Designing a nanobody against a UPF0033 domain protein

The target was a UPF0033 domain-containing protein from an unclassified member of the Pelagibacteraceae, and the sequence used may represent just one of its domains.

Target sequence: MKKKEIKHLDTKGYECPIPVLKTKKYIKNLEKNSIIHIESDDKLSEYDFKNFCNENNYNLLSVNKINNIIHIKIKI

Starting nanobody: QLQLVESGGGLVQAGGSMRLSCAASGTTLDNYSGWHRQAPGKQRELVAKIFDGNIYYDDSVKGRFTISRDNTKNTVYLQMNSLKVEDTAVYYCAALDNDDGDEFYWGQGTQVTVSS

Folding the sequences together gives this model.
């Protein structure tokens, strides 16, 4: 049985564009079809991650704002 | 070592224009270039950025400000038109300290004062 794993990356405390840049570096170490959950408290993160996914043909699975934290899930 | 030097600020009448420059040394501005501003008593805010080929403007400056970059001079510009008193602030150039994007480097800032 293969264990499915959601990768987590905490980028709270960083302003745009740093959350996306940290995610870009993190993805280089991941297999195709990996699912990544990013946490950010930067208000522009939804905009930045939409652009990032479009440019790289990644699937933006969800964006949820909970307690001033933006939770972004991406499938690469 | 990365250094950023802003220039071009000063006093201008409302409705006027001004162009800011930010010359970089020790790195390039190819990946990220941004302009921020801080008005008296307010927090620093993003004005415009170029990131990975995408340009963003804050809603308060859309249609009036234009960010651009000259790669041959390693310089980023902010053309400011139709200036308002509300645009009065210290304007800061921002760049990243390396390709990993861990921290911003800031310039010293240039004062823009818009009088009525």
């Amino acid at each position: 049985m293969k264990k499915k794993e959601i990768k987590h990356l905490d980028t709270k405390g960083y302003e745009c564009p740093i959350p996306v840049l940290k995610t870009k570096k993190y993805i280089k170490n991941l297999e195709k079809n990996s699912i990544i959950h990013i946490e950010s408290d930067d208000k522009l993160s939804e905009y930045d991650f939409k652009n990032f996914c479009n440019e790289n043909n990644y699937n933006l699975l969800s964006v949820n704002k909970i307690n001033n934290i933006i939770h972004i899930k991406i499938k690469i | 070592q990365l250094q950023l030097v802003e220039s071009g600020g000063g006093l201008v009448q409302a409705g006027g224009s001004m162009r800011l420059s930010c010359a970089a040394s020790g790195t390039t501005l190819d990946n990220y270039s941004g302009w921020h501003r801080q008005a008296p008593g307010k927090q620093r805010e993003l004005v415009a950025k170029i990131f990975d080929g995408n340009i963003y403007y804050d809603d308060s400056v859309k249609g009036r400000f234009t960010i651009s970059r000259d790669n041959t001079k390693n310089t980023v510009y902010l053309q400011m038109n139709s200036l308002k008193v509300e645009d009065t602030a210290v304007y800061y150039c921002a760049a990243l300290d390396n390709d990993d994007g861990d921290e911003f480097y800031w310039g010293q800032g240039t004062q823009v004062t818009v009088s009525s």

The site on the target combined loop residues (Y14 to P17, and L44) with two helical stretches. One carried the hydrophobic I18, V20 and L21 beside K22, K24 and K25, and the other carried Y47, D48, N51 and E55. Numbering is sequential along each chain, with no antibody scheme applied.

All structures and binding effects described here were computed, not measured. A script chose the mutations and made each mutant from the template, meaning the best design so far.

D99E, in CDR3 of the nanobody, was predicted to be neutral. Neither the starting design nor this mutant, with its slightly longer acidic side chain, could be placed reliably on the target. The template stayed as it was.

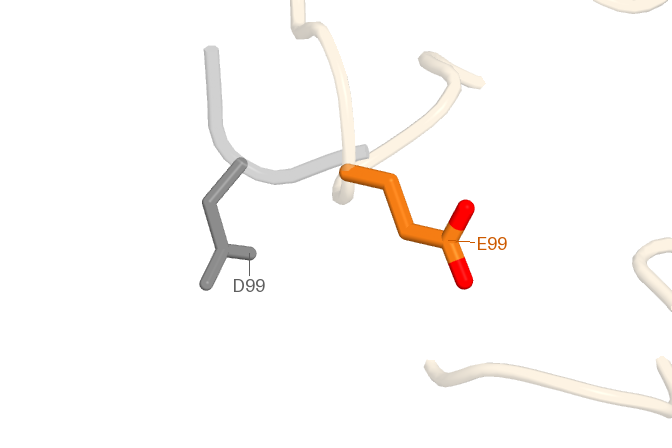
The nanobody's D99E, with the old side chain gray and the new one orange; target residues, blue in close-ups, are too distant to appear here. Here and below, any dashes link polar atoms that lie close in one sampled model; the description keeps to bonds found in a majority of the models.

K49L/D100F/G101H was predicted to diminish binding. It exchanged a charge in CDR2 and another in CDR3 for hydrophobic side chains, and replaced a flexible CDR3 glycine. With no dependable model of either complex, the cause remained unclear.

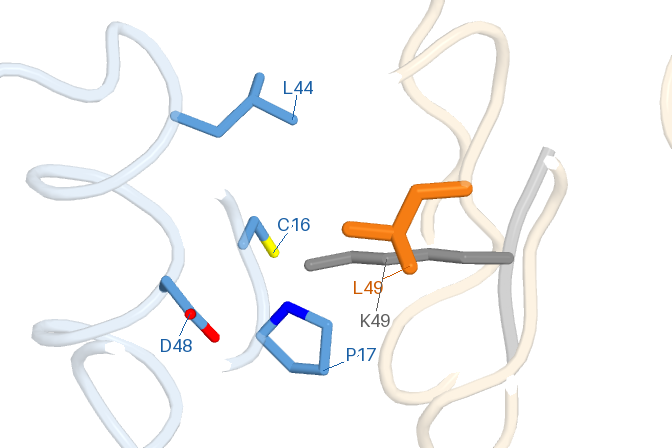
K49L with target residues C16, P17, L44 and D48.

F104H, in CDR3, brought a predicted gain and became the template. The nanobody now took up a definite position, with its H104 lying against the target's E15 and I18 and hydrogen bonding to the backbone of C16. Histidine offers a smaller ring than phenylalanine, with nitrogens that can form hydrogen bonds, and it may have fitted this loop more easily.

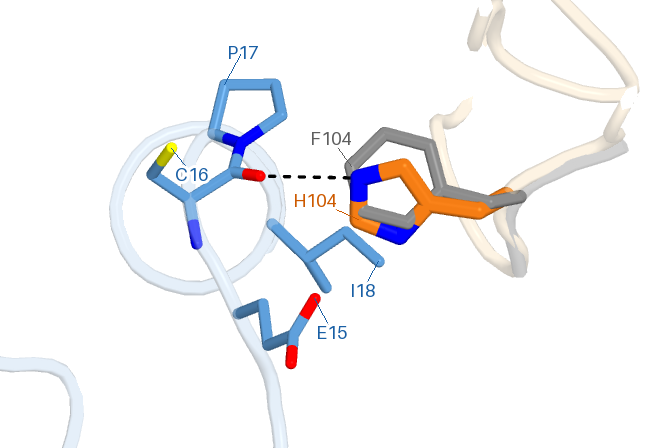
F104H with target residues E15, C16, P17 and I18.

L96S, also in CDR3, was predicted to be strongly deleterious. The leucine had rested on the target's P17 and L21, and with serine the complex was no longer well defined. A small polar side chain was probably poor cover for that hydrophobic patch.

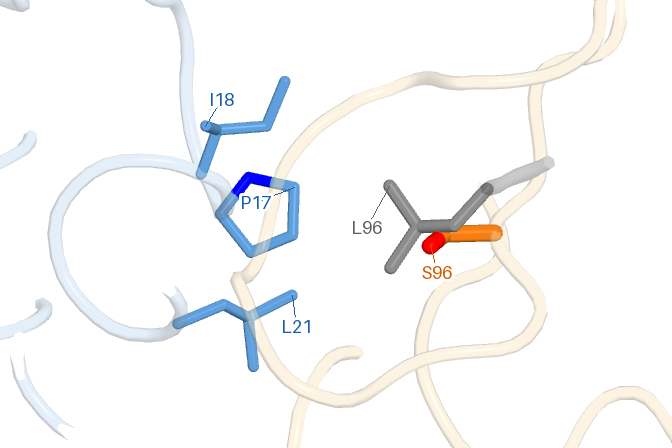
L96S with target residues P17, I18 and L21.

H104L left predicted binding about the same, so histidine stayed. Leucine touched the target's P17 in place of E15 and I18 and gave up the hydrogen bond to C16. Elsewhere, the nanobody's F51 gained contact with target D48, while its framework residue L46 lost target L44. The hydrogen bond thus seemed dispensable, and the advantage over phenylalanine may have been one of size or shape.

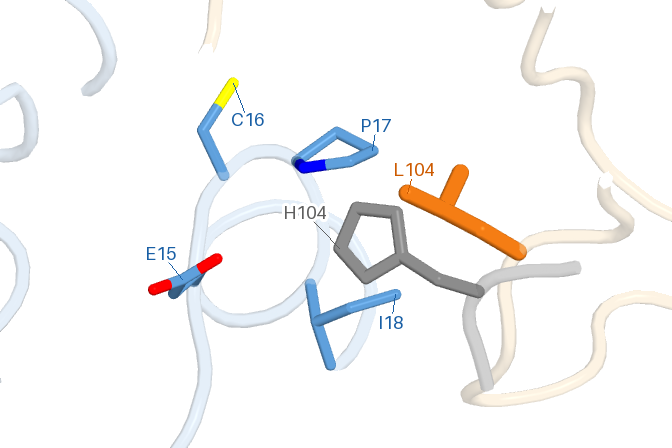
H104L with target residues E15, C16, P17 and I18.

For F51I/Y56R/D58E, all in CDR2, the result was a large predicted loss. The nanobody's F51 had covered the target's P17, V20 and L21, and its Y56 had leaned on target L44 and Y47, whereas D58 had no consistent partner. The mutant found no convincing placement. Removing two aromatic rings was the likely cause, though the three mutations were not separated here.

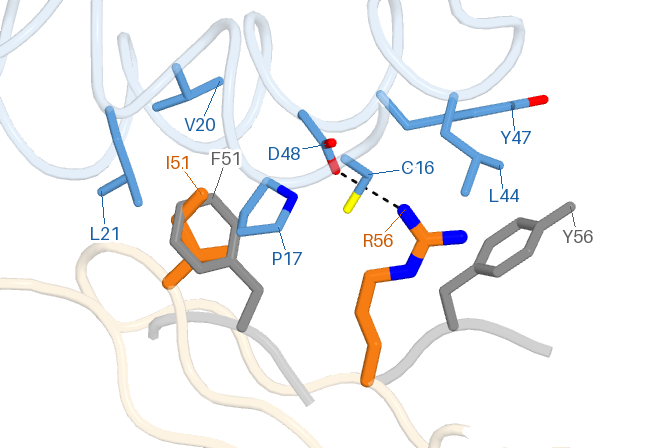
F51I and Y56R with target residues including P17, V20, L21, L44 and Y47.

Y32A, in CDR1, was predicted to be deleterious. The tyrosine had been one of several side chains around the target's P17, and trimming it to a methyl group left the binding geometry uncertain. Aromatic rings stack well against proline, which may explain its value.

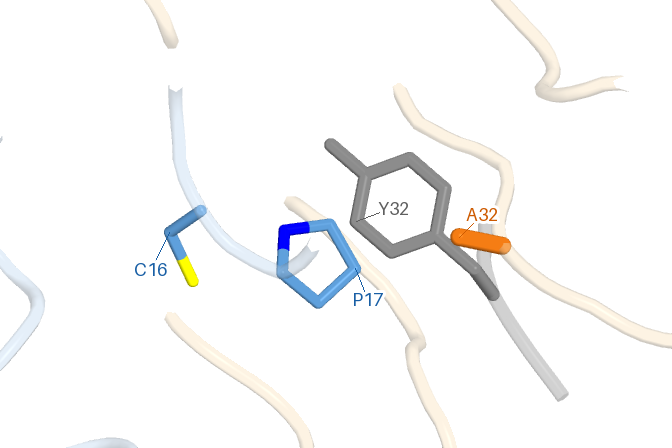
Y32A with target residues C16 and P17.

Y56I was predicted to diminish binding. The CDR2 tyrosine had met the target's L44 and Y47, but isoleucine gave no trustworthy arrangement. Hydrophobicity alone was apparently not enough at a position where a broad ring could reach both neighbours.

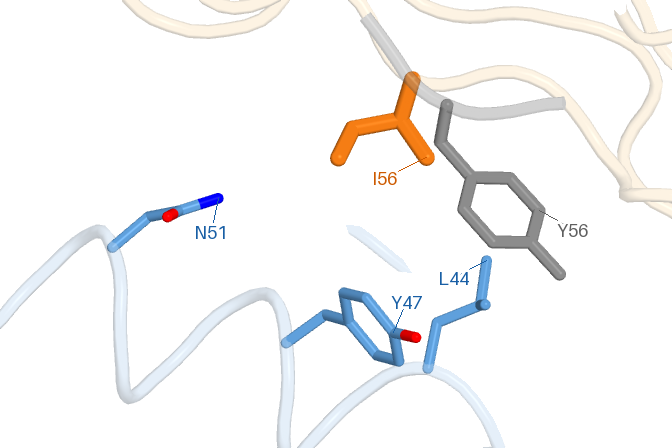
Y56I with target residues L44, Y47 and N51.

G101S, in CDR3, was predicted to boost binding greatly and was carried forward. Its own contacts hardly explained this, since glycine had grazed the target's I18 and L21 and serine only brushed I18. Other nanobody residues gained contacts, however: Y32 with target C16, L96 with target I18, and D99 with target L21. Serine restricts the backbone more than glycine does, so it may have steadied the loop in a useful shape.

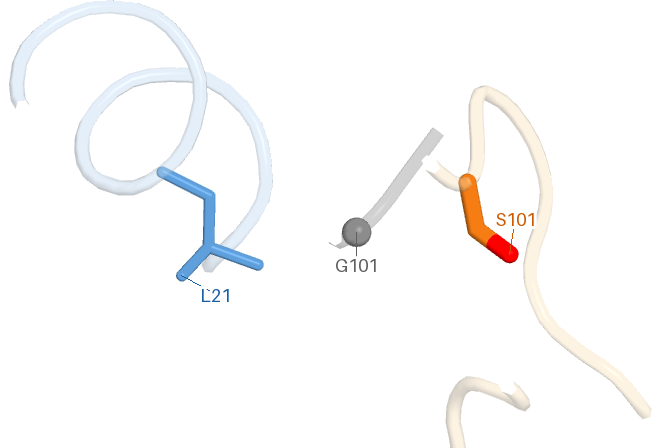
G101S with target residue L21.

I55V/D102T/H104V produced a large predicted loss. In CDR2, position 55 kept its backbone hydrogen bond to the target's Y47. In CDR3, D102 had touched target Y14 and formed a salt bridge with K22, whereas threonine lay against L21, K22 and K25 with no charge to offer. The nanobody's V104 met target P17 and I18 without bonding to C16. Its L96 also moved from those two residues to target L21, which its D99 no longer reached. Either the missing charge pair or this wider rearrangement could have been responsible.

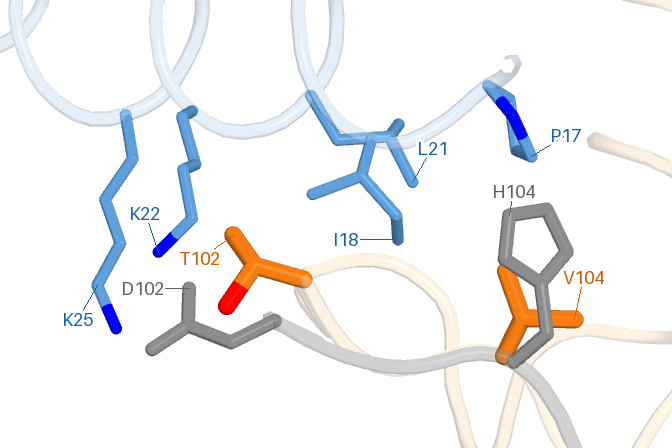
D102T and H104V with target residues P17, I18, L21, K22 and K25.

K49I/Y56F/D100Y was predicted to be highly deleterious, and the mutant could not be positioned with confidence. In the template, K49 had touched the target's C16 and L44 and paired with D48, while D100 had paired with target K25. Losing both salt bridges was a plausible cause, although a role for the hydroxyl of nanobody Y56, beside target L44 and Y47, could not be excluded.

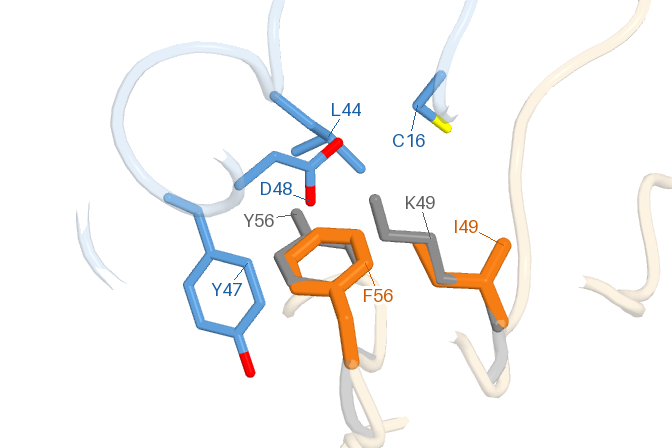
K49I and Y56F with target residues C16, L44, Y47 and D48.

L29I/N98S/D99E was predicted to be beneficial, and all three mutations joined the template. In CDR1, I29 just reached the target's L21, where leucine had made no lasting contact. In CDR3, position 98 still had no regular partner, and E99 lay on target L21 as aspartate had. The nanobody's Y32 lost its contact with target C16. These small shifts did not explain the gain, and D99E alone had been neutral in the starting design.

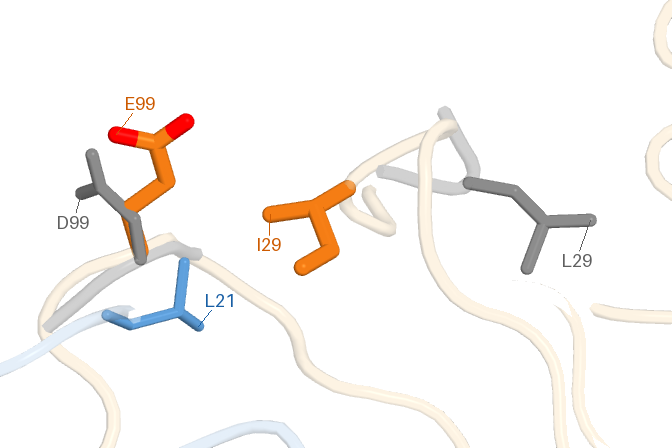
D99E and L29I with target residue L21.

With F51L/N54A/S101I, binding was predicted to diminish sharply. Leucine at nanobody position 51 kept the target's P17 but traded V20 and L21 for D48. Nearby in CDR2, A54 still touched target N51 but lacked asparagine's hydrogen bond to E55. The bulkier I101 settled on target L21 and K22, while the nanobody's E99 lost L21 and its D100 lost the salt bridge to K25. The new packing apparently could not repay what was given up.

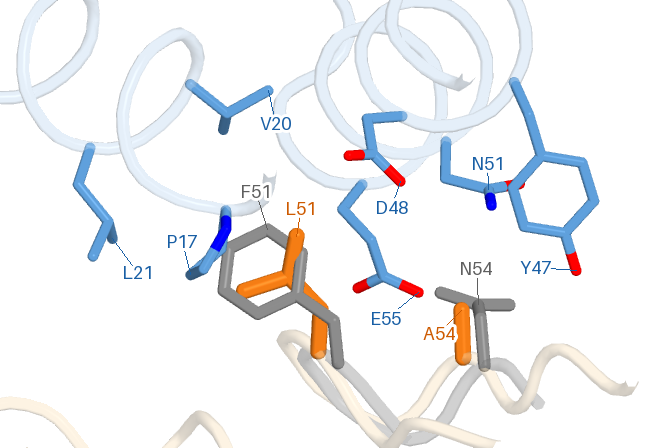
F51L and N54A with target residues including P17, V20, L21, D48, N51 and E55.

N31Q, in CDR1, came out as a predicted loss. Asparagine had only skimmed the target's K24, whereas the longer glutamine reached L21, and the nanobody's H104 lost contact with target I18. The extra length may have nudged the rest of the interface out of place.

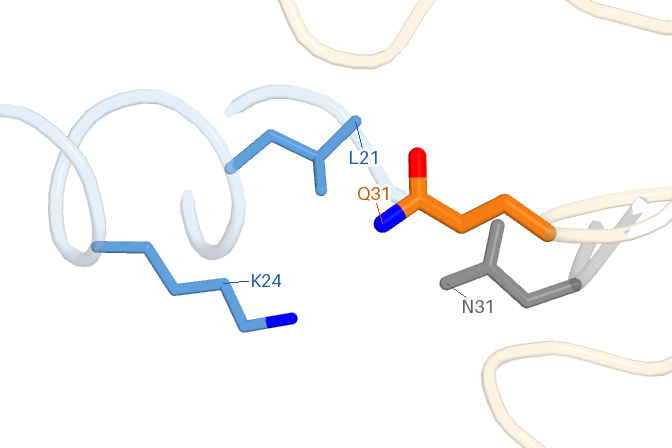
N31Q with target residues L21 and K24.

D102E was predicted to be neutral and was not kept. Glutamate preserved the contact with the target's Y14 and the salt bridge with K22, adding a hydrogen bond to the former and packing against the latter. This suggested that the negative charge mattered more than side chain length or the extra contacts.

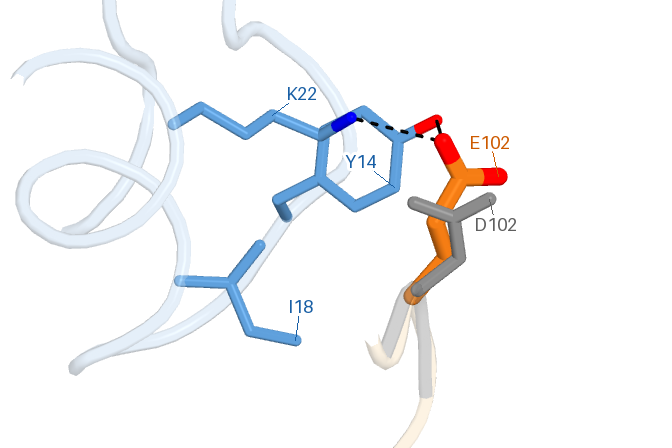
D102E with target residues Y14, I18 and K22.

D52W/E99Y/H104L led to a steep predicted loss. In CDR2, D52 had formed a salt bridge with the target's K24, despite sitting near the like charge of E55. Tryptophan replaced this with packing on target V20, K24 and F52. The nanobody's Y99 lost glutamate's contact with target L21, and its L104 again shifted to target P17.

The changes spread further. Nanobody F51 traded target L21 for D48, nanobody L96 traded target I18 for L21, and N54 lost its bond to target E55, although D102 gained a salt bridge with target K25. Since H104L had been neutral in an earlier template, the two new aromatics were the likelier cause.

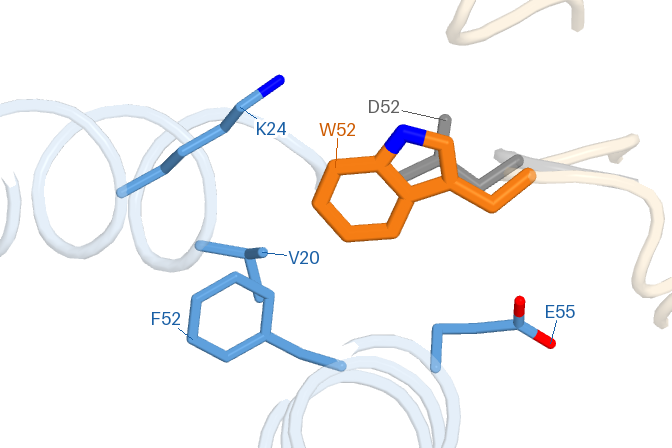
D52W with target residues V20, K24, F52 and E55.

F51I on its own was predicted to be severely deleterious. Phenylalanine had spanned the target's P17, V20 and L21, but isoleucine reached only P17, and a new salt bridge from nanobody E99 to target K24 did not compensate. This was the clearest sign that the patch called for a broad ring, and it fitted the earlier losses in mutants that replaced F51.

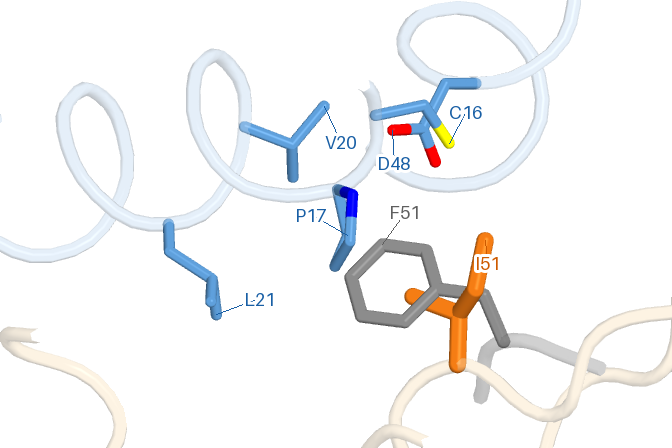
F51I with target residues C16, P17, V20, L21 and D48.

K49R/F51V/L96Y was predicted to diminish binding greatly, leaving no reliable model of the complex. Arginine kept the charge with which K49, lying against the target's C16, had paired with D48, but changed its shape. Valine removed the ring over target P17, V20 and L21, and tyrosine added bulk where L96 had fitted against target P17 and I18. Given the F51I result, valine alone might have done much of the damage.

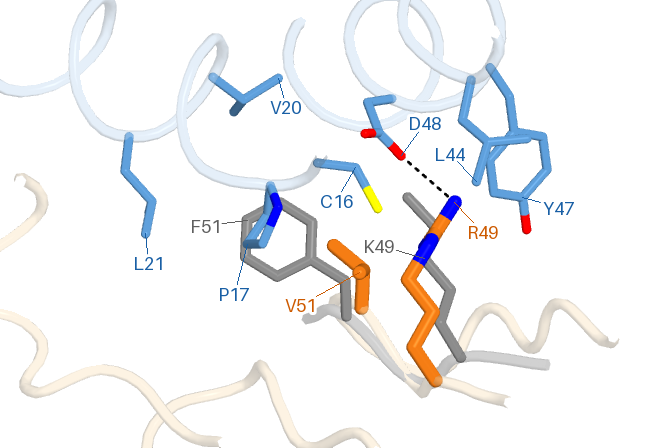
K49R and F51V with target residues including C16, P17, V20, L21 and D48.

The best design overall carried L29I/N98S/D99E/G101S/F104H. It showed a large predicted gain over the starting nanobody, with moderate confidence in its modelled interface.

Final nanobody: QLQLVESGGGLVQAGGSMRLSCAASGTTIDNYSGWHRQAPGKQRELVAKIFDGNIYYDDSVKGRFTISRDNTKNTVYLQMNSLKVEDTAVYYCAALDSEDSDEHYWGQGTQVTVSS

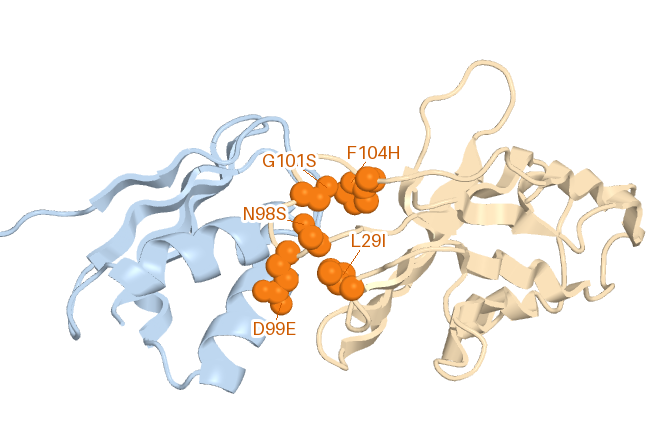
The final complex, with the target pale blue, the nanobody pale orange and the side chains that differ from the start as orange spheres.

Taken together, the predictions favored a binder that covered the target's hydrophobic P17, I18, V20 and L21 with aromatic rings at positions 32 and 51 and leucine at 96, while a tyrosine at 56 met target L44 and Y47. In CDR3, they preferred serine to glycine at 101 and histidine to phenylalanine at 104, where leucine served about equally well.

Around that core, the favored design matched the target's charges, with binder K49 facing D48, binder D52 facing K24, binder D100 facing K25, and either acidic residue at 102 facing K22. Its N54 also hydrogen bonded to target E55. The case for these polar pairs was less direct, because they were removed only alongside other mutations. The predictions argued against shrinking the core side chains, swapping its rings at 51 and 56 for branched aliphatic groups, or trading paired charges for hydrophobic bulk, even when doing so created new contacts.